Mutating a minibinder against a DUF4343 domain-containing protein

A tyrosine, offering both an aromatic ring and a hydroxyl group, sits between an arginine and a methionine on one strand of the target, a DUF4343 domain-containing protein from Chitinophagaceae. A 63-residue minibinder meets this strand and its surroundings with two helices and a loop.

Target sequence: MSLYDTLVARLEGKWTIRSIQLRQTGQLSARDFSTFIKPVVPNIFIAGIFQNKEDFKKVTEELSDAEEILISTIIPDIQAEARFYIMNGVVMDLAFYEGSADLQAGEKFAADFIAENKGGLPQAVVVDITFSGQTGWFVLEFNACWVQG

Starting binder: MEEKIGGFTIEEVMNMLSGFAETFPRLEEKIKNAKSEEERKKYEEFYKKVEKVFEKFLKAISQ

Backbone model:
């Protein structure tokens, strides 16, 4: 498990705006399937909202019941996404922007996030932030690298 | 002693390379499928920005 795979779950709620929990595949009950579920180990199943345990088992049936997953509350009304490349605690530039939102506010949000959190971040990291019409900008995820070995 | 490349760990370098490898194809797709000249120019500008960041990164890790 790399530092990047669970980094988003360790952030303060003011940056992520949603509840994010580290769980295991075997620990889910019926009410947990109203949430977004993604694997901690990248790409071992396709992340999403699973309607019930049966649908979830279709994508996880070859996995251990102890396999780690992240469960998060769903943020509605997603309108934009921006990707920032950060080196040595400094935002190098906005690298990608999709959708419709106040980009200047997004850039300020990212700068404030880095200024407060850089001591706990890798020295090189890709940060995705997302805009919801209901919540504003929030940190969505960090790009995780799959490394053999 | 942790090995570093340009001041970064191997994991940090691989994470950044993975990010660039994902971003460039997404921008190429957006440029190809743009619905207007304005939209195409927007994504072409972002492509150029990503290229500049990538070049700065490559320069940093080659030191």
């Amino acid at each position: 498990m790399s530092l990047y795979d669970t980094l988003v779950a360790r952030l303060e709620g003011k940056w992520t705006i949603r509840s994010i929990q580290l769980r295991q595949t075997g620990q889910l009950s019926a009410r947990d399937f109203s949430t977004f579920i993604k694997p901690v180990v990248p790409n071992i199943f396709i992340a999403g909202i699973f309607q019930n345990k049966e649908d979830f088992k279709k994508v996880t049936e070859e996995l251990s019941d102890a396999e780690e997953i992240l469960i998060s509350t769903i943020i509605p009304d997603i309108q934009a996404e921006a990707r920032f490349y950060i080196m040595n605690g400094v935002v190098m530039d906005l690298a990608f922007y999709e959708g419709s939102a106040d980009l200047q506010a997004g850039e300020k949000f990212a700068a404030d996030f880095i200024a407060e959190n850089k001591g706990g971040l890798p020295q090189a990291v890709v940060v995705d932030i997302t805009f919801s019409g209901q919540t504003g900008w929030f940190v969505l995820e960090f790009n995780a690298c799959w490394v053999q070995g | 002693m942790e090995e570093k490349i340009g001041g970064f760990t191997i994991e940090e370098v691989m994470n950044m390379l993975s990010g660039f490898a994902e971003t460039f194809p997404r921008l190429e797709e957006k440029i190809k499928n743009a619905k207007s000249e304005e939209e195409r120019k927007k994504y072409e500008e972002f492509y150029k920005k990503v290229e500049k960041v990538f070049e700065k990164f490559l320069k940093a890790i080659s030191q």

That tyrosine is target Y85, flanked by R83 and M87. Each trial mutates the parent, meaning the best design so far. All structures here are computed, and every gain, loss or tie is likewise an estimate rather than a measurement.

Trial 1. Is N15V, in the binder's first helix, predicted to give the target a stronger partner than the starting design?

Result. Yes, a stronger partner. Asparagine touches target Y4 and hydrogen-bonds to the backbone of N143. Valine gives up that bond, keeps Y4 and adds target A144 and C145, while binder M16 loses touch with target V125. Valine may simply fit this spot better. N15V is carried forward.

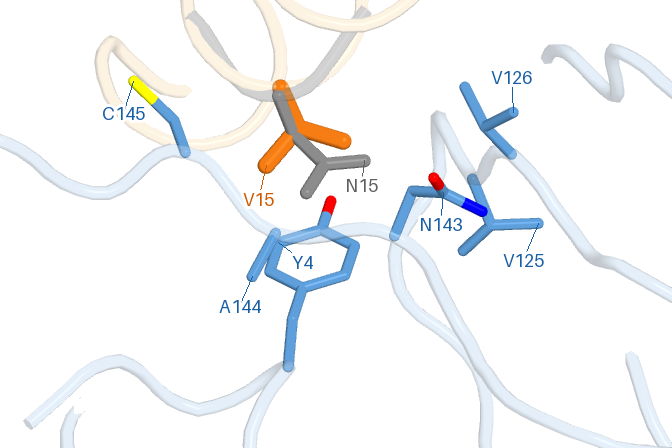
N15V near target Y4, N143, A144 and C145, with the old side chain gray, the new one orange and target residues blue. Throughout, dashed lines are the polar contacts of just the one model drawn; a bond that most other predictions lack is treated as absent in the text.

Trial 2. Does V53K, in the second helix, leave predicted binding unchanged?

Result. No, it drops sharply. Valine rests against target Y85 and M92. Lysine keeps M92 and reaches D93 but leaves Y85, and binder K49 loses its packing against target D93. A charged side chain probably makes a poor cover for the tyrosine and methionine. The parent stays.

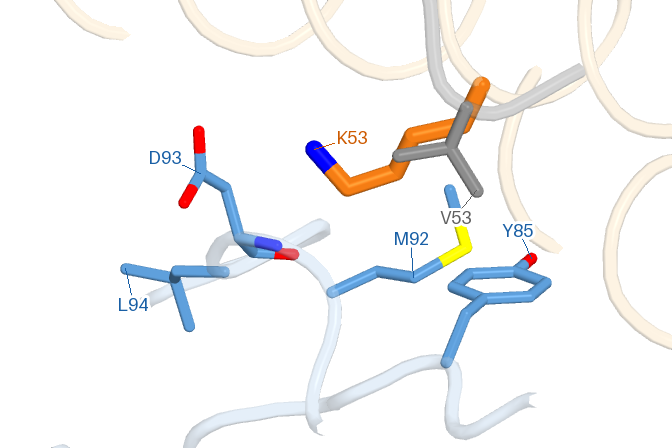
V53K beside target Y85, M92 and D93.

Trial 3. What is the expected affinity change for the V53I variant?

Result. An increase. Isoleucine, one carbon larger, retains target Y85 and M92 and extends to D93. Elsewhere, binder K42 gains a hydrogen bond to the backbone of target Y97, and binder F46 meets target A95 and F96. Fuller nonpolar packing may seat the second helix better. V53I joins the parent.

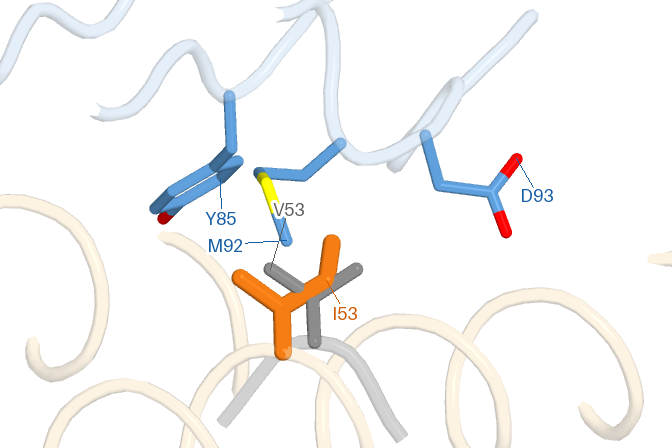
V53I beside target Y85, M92 and D93.

Trial 4. Does S18F, in the first helix, make a stronger predicted partner than the parent?

Result. No, an equivalent one. Serine already touches target C145, and phenylalanine adds W146. Reaching this aromatic neighbour brings no evident benefit, so the binder keeps S18.

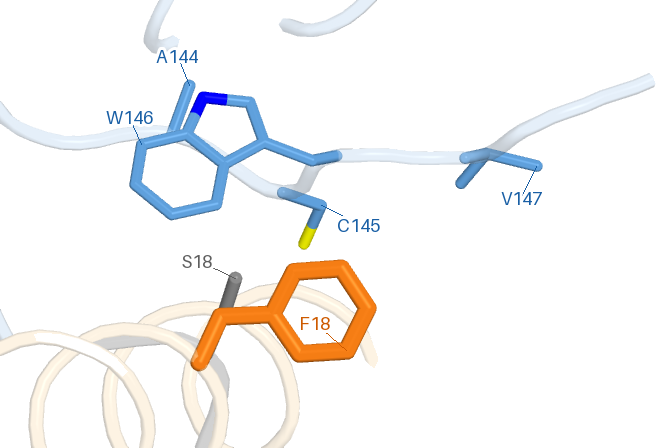
S18F near target C145 and W146.

Trial 5. Does V15E leave modelled binding unchanged?

Result. Yes, essentially unchanged. Glutamate holds on to target Y4 but loses A144. Binder M16 regains target V125, while binder E12 parts from target A124. Since a charge is tolerated here, neither hydrophobicity nor the A144 contact seems sufficient to explain valine's earlier gain. V15 remains.

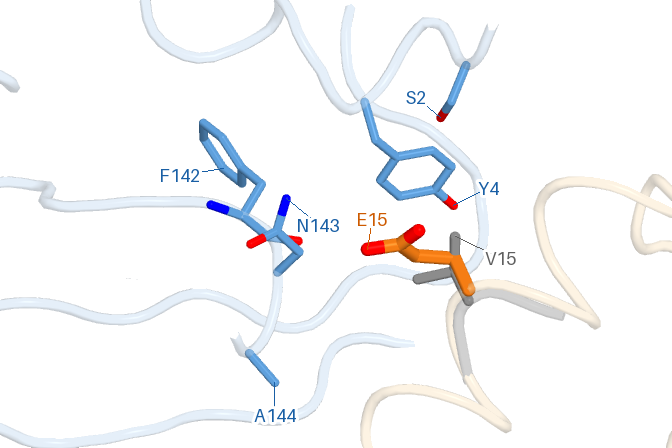
V15E near target Y4 and A144.

Trial 6. What affinity change is expected from R26Y, in the first helix?

Result. None to speak of. Arginine lies against target F96 and forms a salt bridge with E81, but sits near the like charge of R83. Tyrosine keeps F96 and hydrogen-bonds to target E98, as binder Y43 now does too. Binder L27 and K30 lose F96, and K30 loses its salt bridge to E98. The gains and losses plausibly cancel, and R26 stays.

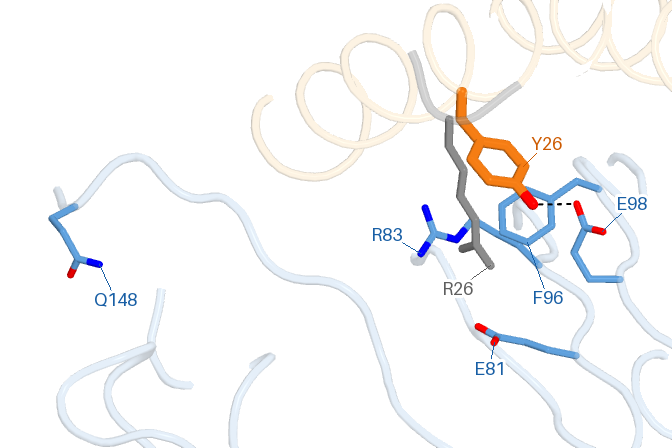
R26Y among target E81, R83, F96 and E98.

Trial 7. Is F8T, in the binder's loop, predicted to give the target a stronger partner?

Result. No, a much weaker one. The phenylalanine ring spans target M87, N88, Q123 and A124, whereas threonine only grazes M87. Threonine is probably too small to cover this patch, and packing shifts elsewhere do not compensate. The parent keeps F8.

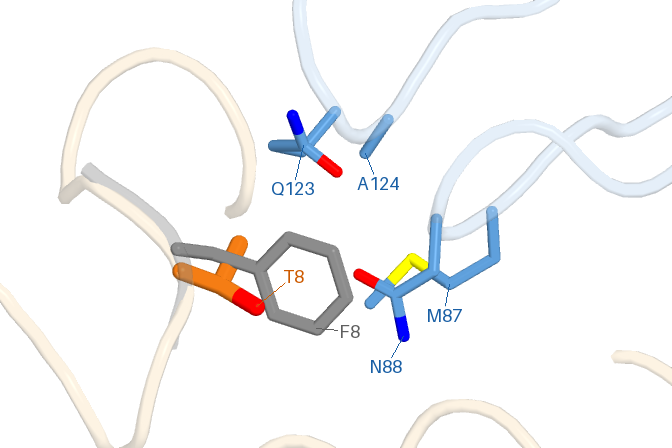
F8T beside target M87, N88, Q123 and A124.

Trial 8. Does R26N leave computed binding unchanged?

Result. No, it falls steeply. Asparagine loses the salt bridge to target E81 and scarcely reaches F96. Binder F46 also loses target L94 and F96, and binder K42 its bond to target Y97. Tyrosine does without the salt bridge at no net cost, so the likelier problem is lost packing around F96. The mutation is dropped.

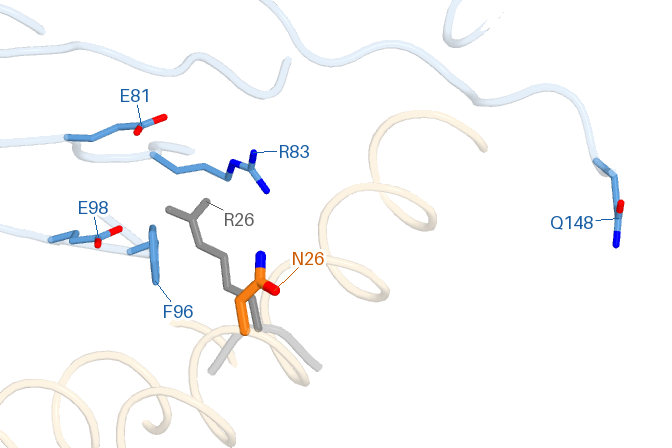
R26N among target E81, R83, F96 and E98.

Trial 9. What is the expected affinity change for V15T?

Result. Little or none. Threonine, shaped like valine but bearing a hydroxyl, keeps target Y4 and loses A144. Valine, glutamate and threonine thus fare alike, and the contacts do not explain why asparagine lags. The parent retains valine.

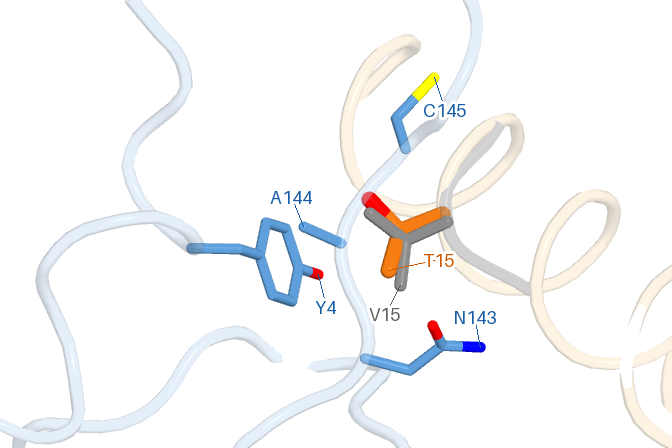
V15T near target Y4 and A144.

Trial 10. Does M16R, in the first helix, make a stronger predicted partner than the parent?

Result. No, a far weaker one. Methionine nestles among target Y85, M87 and A124. With arginine, the binder cannot be placed reliably, so there are no new contacts to interpret. Burying a charge in these largely nonpolar surroundings is a likely cause. M16 stays.

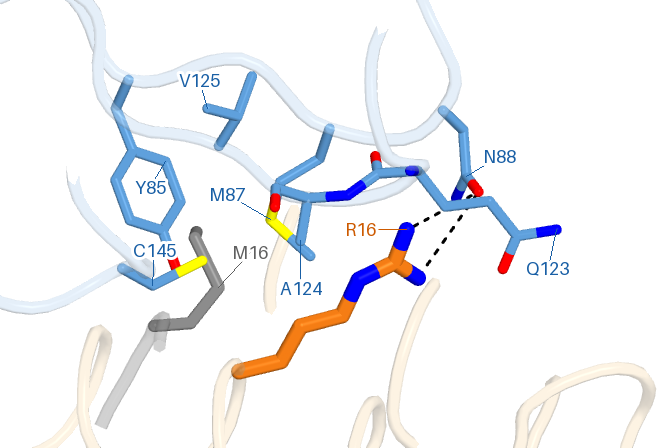
M16R with target Y85, M87 and A124.

Trial 11. Does S18L leave predicted binding unchanged?

Result. Yes, about the same. Leucine only brushes target C145, which serine contacts. Binder V15 trades target A144 for N143, while binder M16 and E22 pick up target V125 and C145, respectively. As with phenylalanine, extra bulk seems to offer little here, and serine remains.

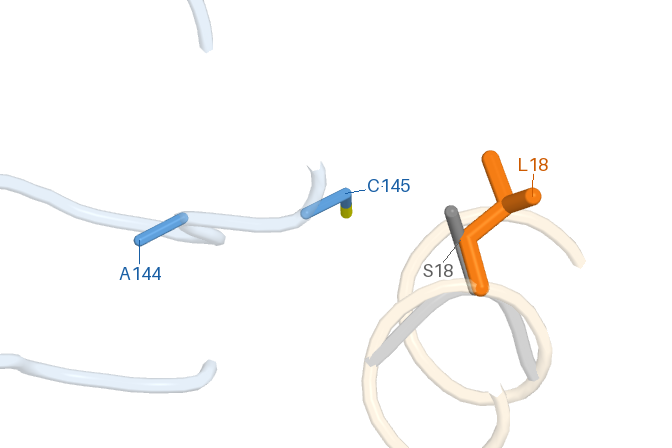
S18L near target A144 and C145.

Trial 12. What affinity change is expected for the F8R variant?

Result. A large decrease. Once the ring covering target M87, N88, Q123 and A124 is replaced, the prediction settles on no dependable arrangement of the complex. Both small threonine and long, charged arginine fare badly, suggesting that this patch needs a broad nonpolar face. F8 is retained.

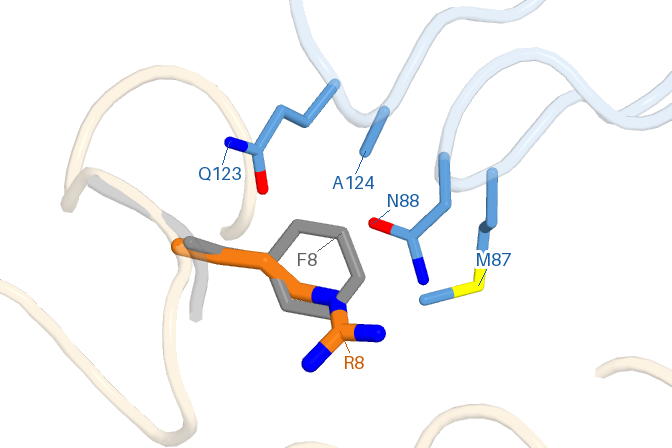
F8R with target M87, N88, Q123 and A124.

Trial 13. Is T23D, in the first helix, predicted to give the target a stronger partner?

Result. Yes, a stronger one. Threonine hydrogen-bonds to target R83 and Y85. Aspartate preserves the bond to Y85 and forms a salt bridge with R83. Matching the arginine's charge while still satisfying the tyrosine probably accounts for the gain. T23D is carried forward.

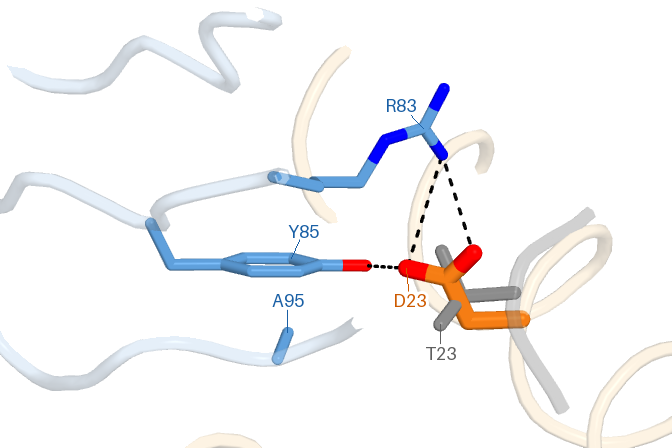
T23D beside target R83 and Y85.

Trial 14. Does F46V, in the second helix, leave modelled binding unchanged?

Result. Yes, effectively unchanged. Phenylalanine lies along target L94, A95, F96 and Y97, and valine keeps all but F96. Binder Y43 takes over from K42 in contacting target Y97 and bonding to its backbone, and binder K30 adds packing against target E98. A smaller nonpolar residue apparently suffices, but the parent keeps F46.

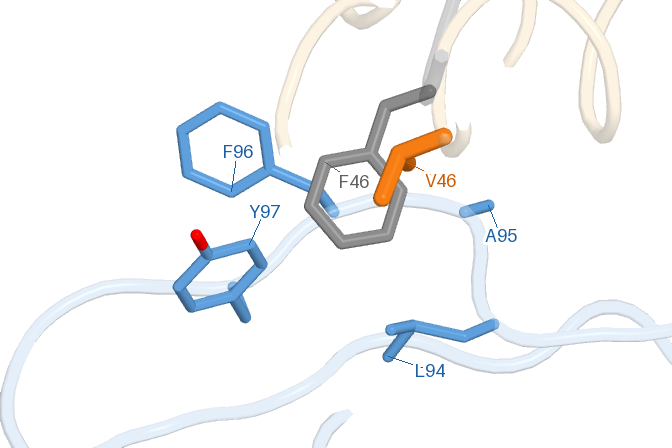
F46V along target L94, A95, F96 and Y97.

Trial 15. What is the expected affinity change for I53V, which restores the original residue?

Result. A decrease. Valine still meets target Y85 and M92 but falls short of D93. This mirrors trial 3 and supports a benefit from isoleucine's extra reach. Lysine also touches D93, so that contact alone appears insufficient. I53 stays.

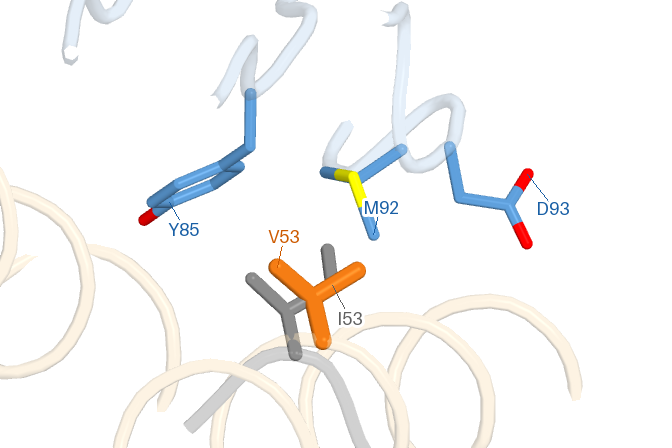
I53V beside target Y85, M92 and D93.

Trial 16. Does E11L, in the first helix, make a stronger predicted partner than the parent?

Result. No, a comparable one. Glutamate hydrogen-bonds to target S2 and the backbone of L3 while leaning on Y4. Leucine forfeits those bonds, keeps Y4 and touches target M1. Nonpolar contact may offset the lost polar bonds. E11 remains.

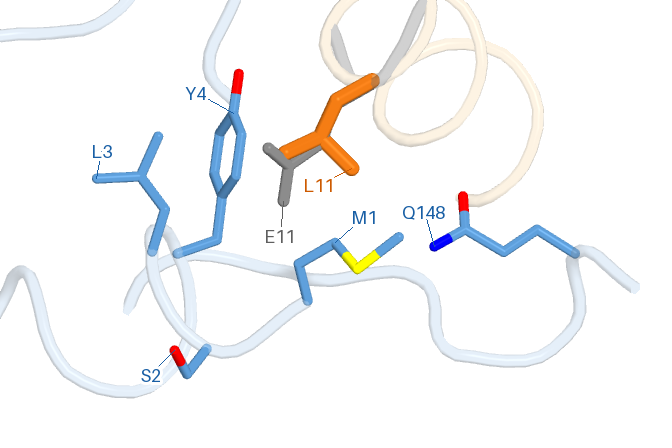
E11L near target M1, S2, L3 and Y4.

The best design overall is N15V/T23D/V53I. It is predicted to bind far better than the starting design, and its interface is modelled with confidence.

Final binder: MEEKIGGFTIEEVMVMLSGFAEDFPRLEEKIKNAKSEEERKKYEEFYKKVEKIFEKFLKAISQ

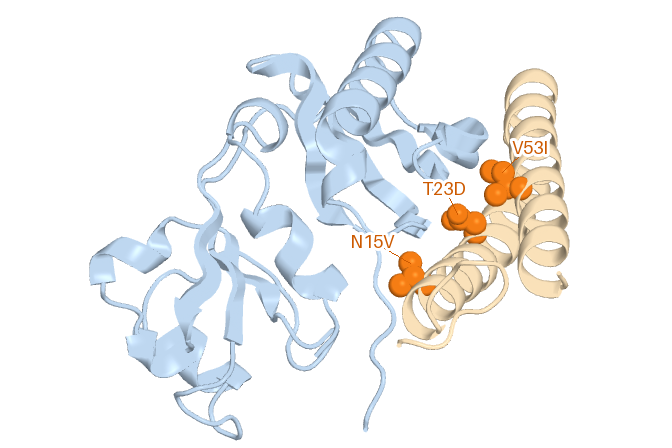
The final complex, with the target pale blue, the binder pale orange and the side chains changed by N15V/T23D/V53I as orange spheres.

The predictions favor a binder that covers the region around target Y85 and M87 with nonpolar side chains: phenylalanine at binder position 8, methionine at 16 and isoleucine at 53. On the other side of Y85, they favor aspartate at binder position 23 to pair with target R83, and a residue at 26 large enough to lie against target F96, such as arginine or tyrosine.

There is more freedom at binder positions 11, 18 and 46, where the replacements tried make little difference, and at 15, where valine, threonine and glutamate serve about equally. The predictions argue against positive charge at 8, 16 or 53, against shrinking the side chain at 8, 26 or 53, and against asparagine at 15.